The target was a carrier domain-containing protein from Thiodiazotropha, possibly represented here by a single domain. Its site lay across helical surface and adjoining loops, mixing hydrophobic and charged side chains.

Target sequence: MKGSTDTQFKLELKKMIVDECRLDDFDPQDIKDDEYLAGPEARFGLDSIDMLQVIVTIKNRYGVHIQNDAESREILATINNLADHLRPE

The starting antibody Fv: VH: DVQLVESGGGLVQPGGSRKLSCAASGFTLSSYRMHWVRQAPEKGLEWVAYISAKGGRTYYADTVKGRFTISRDNPKNTLFLQMTSLRSEDTAMYYCARALEIDILGPPFMDVWGAGTTVTVSS VL: DIQLTQSPASLAVSLGQRVTISCRASESLYALGNNYLQWYQQKPGQPPKLLIYAASNLESGVPARFSGSGSGTDFSLNIHPVEEDDIAMYFCQQQITYPLTFGGGTKLEIK

Computed backbone of the complex, before any changes:
Amino acid sequence: MKGSTDTQFKLELKKMIVDECRLDDFDPQDIKDDEYLAGPEARFGLDSIDMLQVIVTIKNRYGVHIQNDAESREILATINNLADHLRPE
Amino acid sequence: DVQLVESGGGLVQPGGSRKLSCAASGFTLSSYRMHWVRQAPEKGLEWVAYISAKGGRTYYADTVKGRFTISRDNPKNTLFLQMTSLRSEDTAMYYCARALEIDILGPPFMDVWGAGTTVTVSS
Amino acid sequence: DIQLTQSPASLAVSLGQRVTISCRASESLYALGNNYLQWYQQKPGQPPKLLIYAASNLESGVPARFSGSGSGTDFSLNIHPVEEDDIAMYFCQQQITYPLTFGGGTKLEIK
Repeated sequence: MKGSTDTQFKLELKKMIVDECRLDDFDPQDIKDDEYLAGPEARFGLDSIDMLQVIVTIKNRYGVHIQNDAESREILATINNLADHLRPE
Repeated sequence: DVQLVESGGGLVQPGGSRKLSCAASGFTLSSYRMHWVRQAPEKGLEWVAYISAKGGRTYYADTVKGRFTISRDNPKNTLFLQMTSLRSEDTAMYYCARALEIDILGPPFMDVWGAGTTVTVSS
Repeated sequence: DIQLTQSPASLAVSLGQRVTISCRASESLYALGNNYLQWYQQKPGQPPKLLIYAASNLESGVPARFSGSGSGTDFSLNIHPVEEDDIAMYFCQQQITYPLTFGGGTKLEIK
């Protein structure tokens, strides 16, 4: 199952982001699957420090290494993109 | 020219409140993450608070958490720091600083600072 | 929290000499191929000014006599040759994790 079609998997990723980025007052379900997580147009506005924590946690939980390159920026752009990267099928 | 100008400082009694403003000019505030940093007289720099470009993310130093609130009015190109329950140890020059990161996976830094505004908490 | 220890706390040098200011972090500042360490200059009566970002990148408009080096936990700011305009406090700062922290500062004076 492609990650972006797995609602439960995407909810787990949202919970991870809420926990690692200390969004304690936010319900994970309020993160939209296709909204940008970072950048000046993102409403939550995760910064590079937040993204570093997310990358470390992804490696620890899923064994997936996200590098500092152009593809990684697209992978980390939305919940859908991240989910598809972690579960491509 | 890119410029940040703080205002709203002054003398305040312990337990009092004060709201600082930081006016941005020469750039669009809503495109940038912002910080408040303070410096007690003849002391070092202490980071106080952070706010994301849209205002959805905030972080606070433990020394001010629960007493200070960072906010922004992007249409007016203005950043704020609401301070309550002020203590003598809050006496400092307060700077606003613009944060920049060249890339979301790269290190951030504070590239533009205001001149500061002084808050003095004294009986 | 990551502590940054600067040394020396103050120094006085002659014009034209080389200055090395040290910053040591309690935890590594290296991740994703970057060092999350900045250097700021604060001249008397002025706000801080960014000199160097990511340990070694010179900010635009900063004279080439300033340079940064180091990685991980040990970093240095070098000034050579020292000029009278360099009388200031110098601070290192980490931005790898919240809370953001600064070093205690180094006061540079000219003999």

All structures and outcomes described here were computed, and none was measured in the laboratory. Numbering runs sequentially along each chain, without an antibody scheme. Binder residues are marked heavy or light, and unmarked residues belong to the target. Each mutant was built on, and compared with, the best design so far, called the template.

The first mutant was light Leu32Asn + light Tyr36Val + light Ile96Glu. Light Leu32 had packed against Leu52 and Ile55 and hydrogen-bonded to Asn68 through its backbone, light Ile96 had also met Leu52, and light Tyr36 had no stable partner. This was a far poorer predicted binder. No reliable pose emerged, perhaps because polar side chains replaced the hydrophobic cover around Leu52.

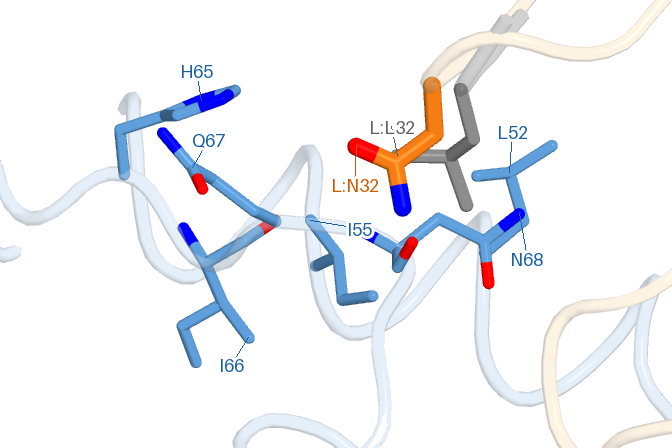
Light Leu32Asn near Leu52, Ile55 and Asn68, with the old side chain gray, the new one orange and target residues blue. In every panel, a dashed line is a polar contact in that particular model; the text goes by what most predictions agree on, which may be fewer bonds.

In heavy Ser52Tyr + heavy Tyr59Trp + heavy Leu105Val, the original residues had contacted, respectively, Gly45; Cys21, Arg22 and Asp50; and Asn68, Ser72 and Arg73. The swaps were expected to reduce affinity. Heavy Tyr52 still met Gly45, but heavy Trp59 lacked the tyrosine's hydrogen bonds to Cys21 and Asp50, and the shorter heavy Val105 reached only Asp69. Either loss could have contributed.

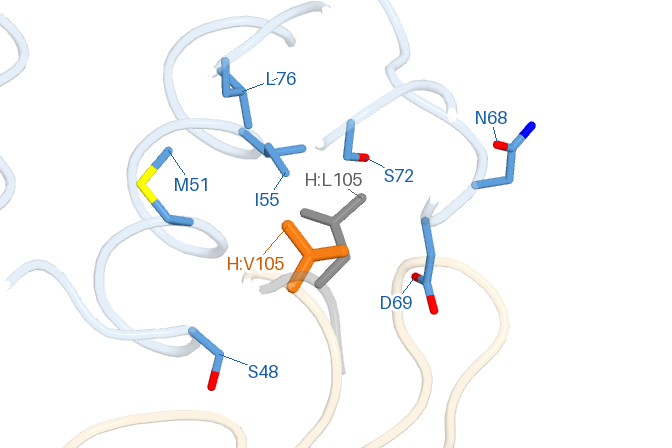
Heavy Leu105Val with Asn68, Asp69 and Ser72.

Heavy Tyr50Phe + heavy Leu105Val + light Ile96Ser shortened the same leucine, altered a tyrosine that grazed Gly45 and Asp47, and removed an isoleucine from Leu52. The combination was expected to hurt. Heavy Phe50 had no lasting contact, heavy Val105 kept only Asn68, and light Ser96 left Leu52 while its backbone bonded to Gln53. Reduced hydrophobic packing was a plausible cause.

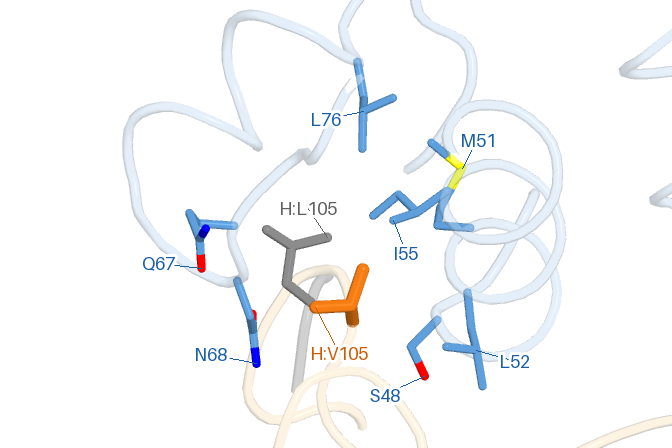
Heavy Leu105Val with Met51, Ile55 and Asn68.

Heavy Gly55Arg + light Tyr98Arg replaced a glycine with no stable contact and a tyrosine that hydrogen-bonded to Asp47 and packed against Ile49. The pair was expected to enhance affinity and became the template. Heavy Arg55 formed a salt bridge with Asp25 and lay against Phe26, Phe44 and Gly45. Light Arg98 retained Ile49 and bridged Asp47 and Asp50. Positive charge probably suited these acidic patches, although the swaps were not tested separately.

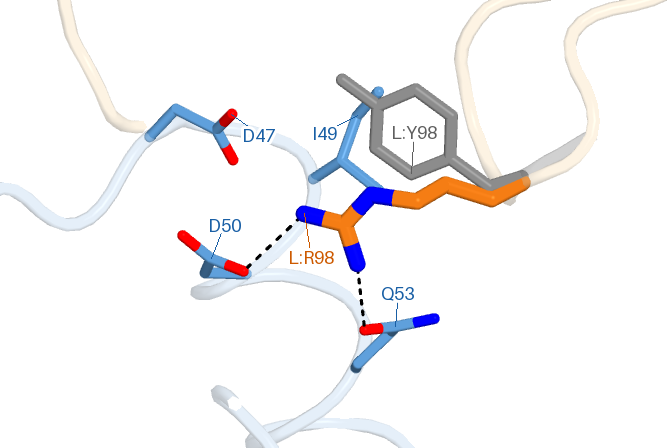
Light Tyr98Arg with Asp47, Ile49 and Asp50, the old binder overlaid on the new pose.

Heavy Arg55Tyr + light Arg98Lys then exchanged the arginine at Asp25 and the one spanning Asp47 and Asp50. The result was a poorer predicted binder. Heavy Tyr55 packed along Arg43, Phe44 and Gly45 without a salt bridge. Light Lys98 held Asp50 and gained Gln53 but lost Asp47, suggesting that a compact amine spanned the aspartates less well than arginine's broad guanidinium group.

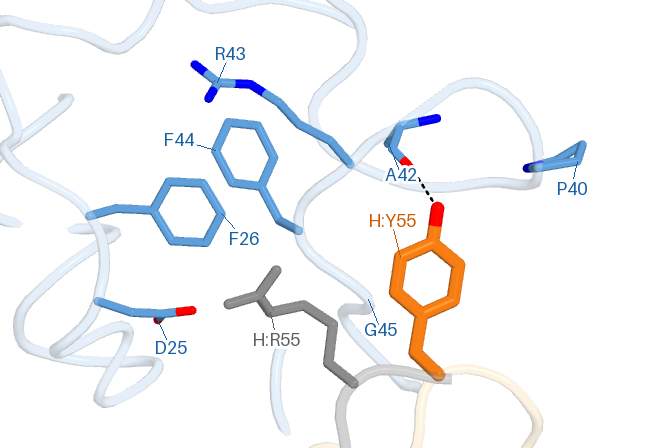
Heavy Arg55Tyr with Asp25, Arg43, Phe44 and Gly45.

The next mutant was heavy Ser52Asn + heavy Tyr59Lys + light Ile96Asp. The serine had only brushed Gly45 and Asp47, and the tyrosine Cys21, Arg22 and Asp50, whereas the isoleucine packed against Leu52. These swaps were expected to reduce affinity. Heavy Asn52 bonded to the Gly45 backbone and heavy Lys59 paired with Asp50, but light Asp96 scarcely reached Leu52, and light Arg98 lost its bridge to Asp47. The new polar contacts apparently did not compensate.

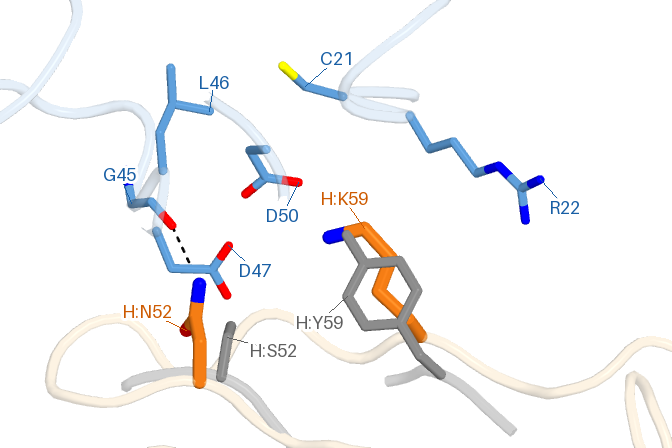
Heavy Tyr59Lys and heavy Ser52Asn with Gly45, Asp47 and Asp50.

Light Ile96Tyr changed only that isoleucine resting on Leu52. It was expected to help and was carried forward. Light Tyr96 preserved the packing and added a hydrogen bond from its backbone to Gln53, while heavy Asp103 gained a bond to Asn68. Because serine had made the same backbone bond in a poorer mutant, the large ring beside Leu52 seemed the likelier advantage.

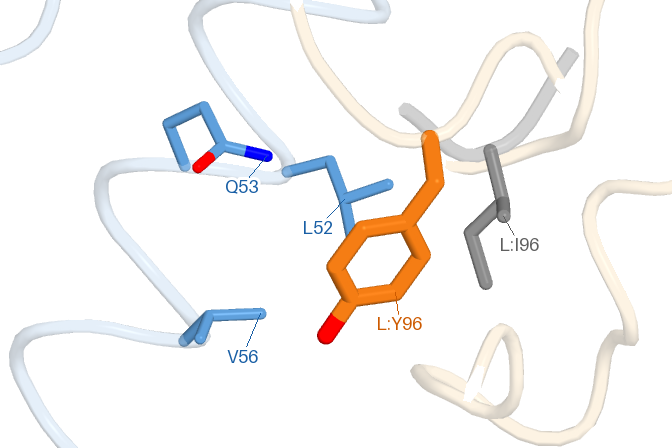
Light Ile96Tyr with Leu52, Gln53 and Val56.

Light Asn34Asp + light Gln95Lys + light Tyr96His altered marginal contacts with Asn68 and Ile49, respectively, along with the ring on Leu52. The mutant was expected to reduce affinity sharply. Light His96 kept the tyrosine's contacts, light Lys95 remained marginal and light Asp34 had no stable partner, while light Arg98 lost Asp47. Added negative charge near an acidic surface may have mattered, but the contacts did not explain so large a drop.

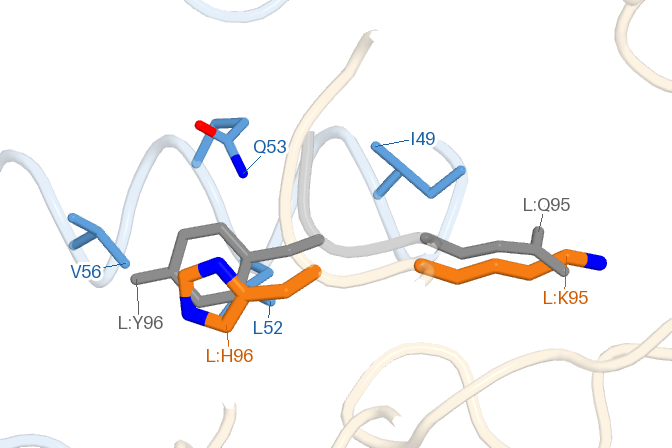
Light Tyr96His and light Gln95Lys with Ile49, Leu52 and Gln53.

Light Leu32Ile rebranched a side chain that now packed against Ile55 and Gln67. Predicted affinity was essentially unchanged, and the template stayed. Light Ile32 retained Ile55 but not Gln67, so either aliphatic shape appeared adequate.

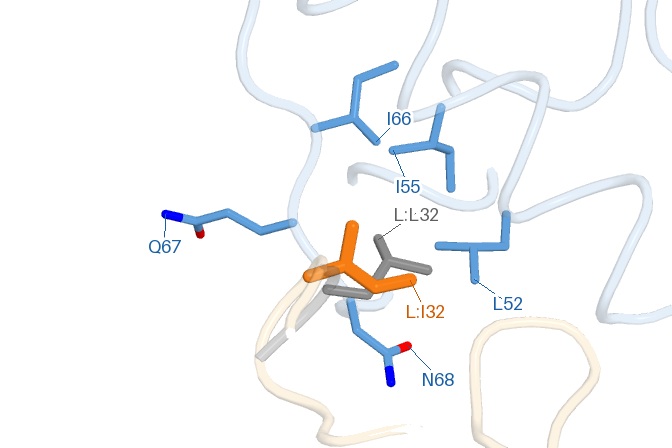
Light Leu32Ile with Ile55, Ile66 and Gln67.

Heavy Arg55Glu + heavy Tyr59His + heavy Gly106Lys came next. In this template the arginine lay on Phe26, Phe44 and Gly45 and bonded to the Arg43 backbone, the tyrosine met Arg22, and the glycine skimmed Ser48 and Asn68. The mutant was a comparable predicted binder and was not adopted. Heavy Glu55 kept only Gly45, heavy His59 lost contact and heavy Lys106 stayed peripheral. Tolerance of the charge reversal suggested that heavy Arg55 was dispensable, though new packing by heavy Tyr50, heavy Arg57 and heavy Ile104 may have offset its loss.

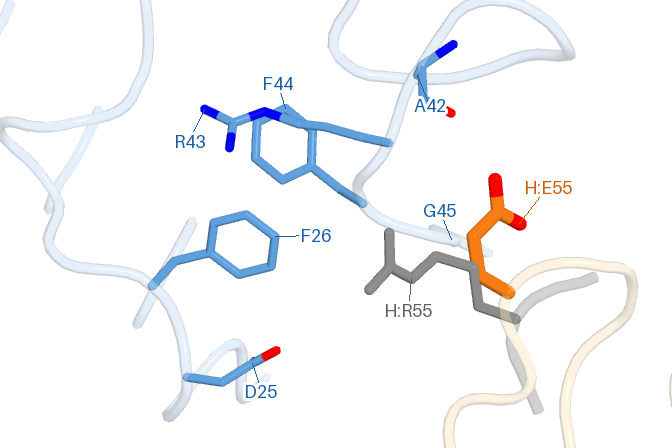
Heavy Arg55Glu with Phe26, Phe44 and Gly45.

Heavy Pro108Phe + light Leu32Arg + light Tyr36His replaced a proline barely reaching Ser48, the leucine on Ile55 and Gln67, and a tyrosine now on Leu52. Together they were expected to hurt. Heavy Phe108 and light His36 kept their predecessors' contacts. Light Arg32 paired with Asp69 and bonded to Gln67 and Ser72, but sat close to the like-charged Arg73. That repulsion, or heavy Tyr50 losing its Asp47 bond and Ile49 packing, may have outweighed the gains.

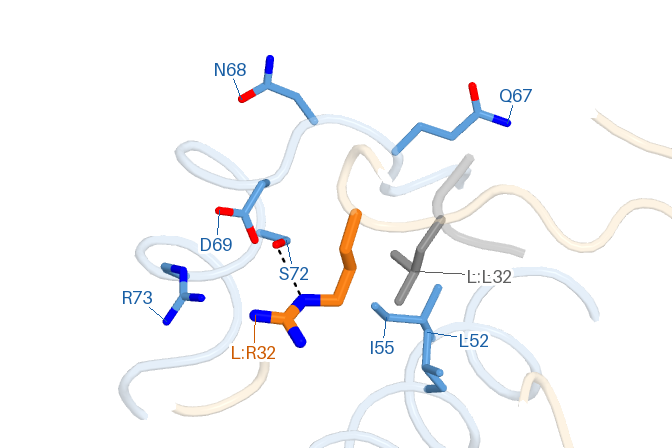
Light Leu32Arg with Asp69, Ser72 and Arg73.

In heavy Ile104Trp + light Leu32Ile + light Asn34Lys, the outgoing isoleucine had packed against Asp47 and Met51, the leucine against Ile55 and Gln67, and the asparagine had just grazed Asn68. This was a better predicted binder and became the template. Heavy Trp104 lay against Ser72 and Arg73, light Ile32 met Ile66 and Asn68, and light Lys34 formed a salt bridge with Asp69. Since light Leu32Ile had been neutral alone, the indole, the new charge pair or both probably supplied the gain.

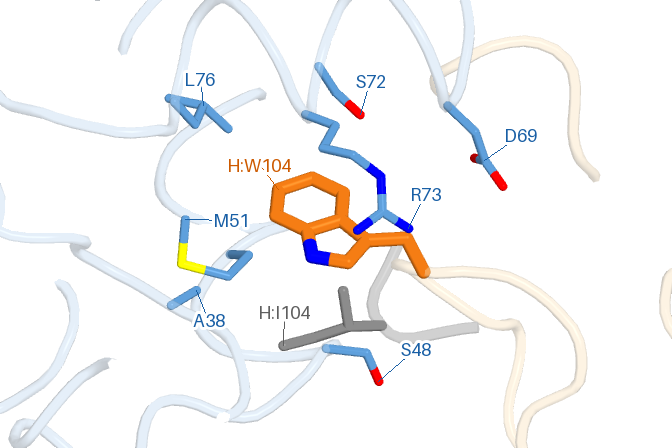
Heavy Ile104Trp with Met51, Ser72 and Arg73.

Heavy Arg33Met + heavy Ser52Thr + light Ala31Val removed an arginine that paired with Asp47, bonded to Ser48 and packed on Ile49. The serine had lightly touched Gly45 and Asp47, and the alanine Leu52. The swaps were expected to enhance affinity and were retained. Light Val31 now packed against Leu52, while heavy Met33 and heavy Thr52 made only glancing contacts. Fuller cover of Leu52 may have helped, and the lost salt bridge may have been redundant with that of light Arg98.

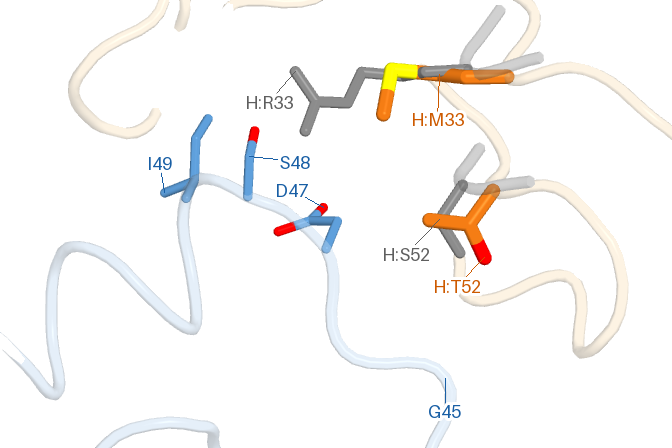
Heavy Arg33Met and heavy Ser52Thr with Gly45, Asp47, Ser48 and Ile49.

Heavy Trp104Leu replaced only the indole, which by now packed against Ala38, Asp69 and Arg73 and hydrogen-bonded to Ser72. It produced a much poorer predicted binder. Heavy Leu104 made no stable contact, presumably lacking both the reach and the hydrogen-bond donor. Although isoleucine had served in earlier templates, this one appeared to depend on tryptophan.

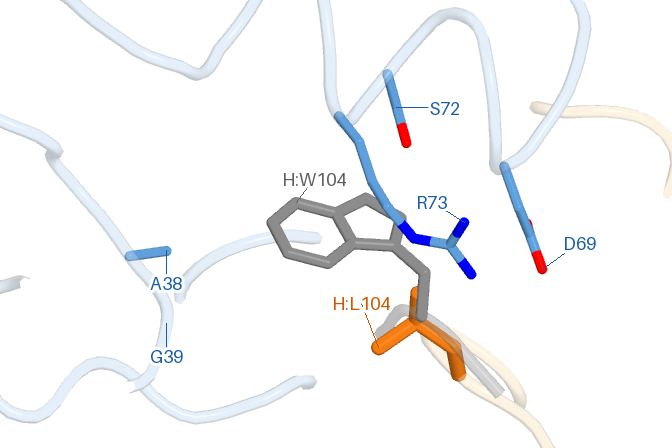
Heavy Trp104Leu with Ala38, Asp69, Ser72 and Arg73.

Heavy Lys54Glu + heavy Tyr59Asn + heavy Trp104Thr changed the same tryptophan, a lysine bonded to the Pro40 backbone, and a tyrosine at the fringe of Asp47 and Asp50. The set was expected to hurt badly. Heavy Glu54 lost contact, heavy Asn59 stayed marginal and heavy Thr104 only brushed Ser48. Heavy Arg55 and heavy Arg57 also lost the salt bridges they made with Asp25 in the template. Removing the indole could have sufficed, given the leucine result.

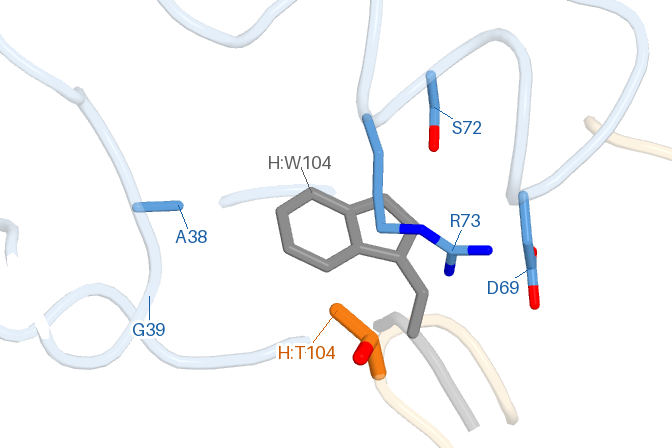
Heavy Trp104Thr with Ala38, Asp69, Ser72 and Arg73.

Light Ile32Phe + light Thr97Val + light Arg98Lys replaced an isoleucine on Ile55, Ile66 and Asn68, a threonine skimming Ile49, and the arginine bridging Asp47 and Asp50. The mutant was expected to reduce affinity greatly. Light Phe32 added Ser72 and light Val97 reached Val56, but light Lys98 again held Asp50 without Asp47. Light Gly33 also lost a backbone bond to Gln67, possibly displaced by the bulkier ring next to it.

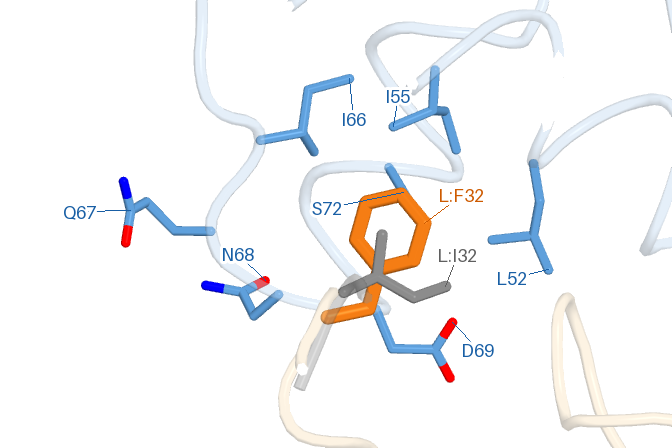
Light Ile32Phe with Ile55, Ile66, Asn68 and Ser72.

The best design carried heavy Arg33Met + Ser52Thr + Gly55Arg + Ile104Trp and light Ala31Val + Leu32Ile + Asn34Lys + Ile96Tyr + Tyr98Arg. It was a far better predicted binder than the starting Fv, with a confidently modelled interface.

Its sequence: VH: DVQLVESGGGLVQPGGSRKLSCAASGFTLSSYMMHWVRQAPEKGLEWVAYITAKRGRTYYADTVKGRFTISRDNPKNTLFLQMTSLRSEDTAMYYCARALEIDWLGPPFMDVWGAGTTVTVSS VL: DIQLTQSPASLAVSLGQRVTISCRASESLYVIGKNYLQWYQQKPGQPPKLLIYAASNLESGVPARFSGSGSGTDFSLNIHPVEEDDIAMYFCQQQYTRPLTFGGGTKLEIK

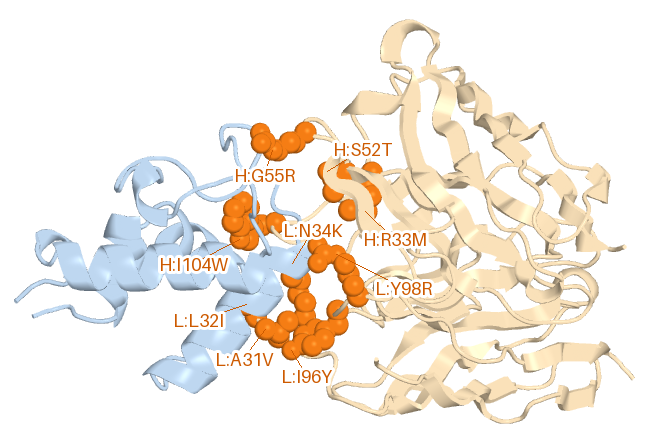
The whole final complex, with the target pale blue, the binder pale orange and side chains differing from the start as orange spheres.

Overall, the predictions favored hydrophobic cover of Leu52 and Ile55, with positive charges facing the surrounding aspartates. Swaps tested alone supported tryptophan at heavy 104, against Ala38, Asp69, Ser72 and Arg73, and tyrosine at light 96, against Leu52. Combined swaps pointed to arginine at light 98 for Asp47 and Asp50, lysine at light 34 for Asp69, valine at light 31 for Leu52, and leucine or isoleucine at light 32 for Ile55. Heavy Leu105 covered Met51, and heavy Arg55 and heavy Arg57 met Asp25, although heavy 55 appeared tolerant.

The predictions argued most clearly against shrinking heavy Trp104. Less certainly, because other swaps accompanied them, they disfavored lysine at light 98, small polar or acidic residues at light 96, valine at heavy 105, and asparagine, arginine or phenylalanine at light 32.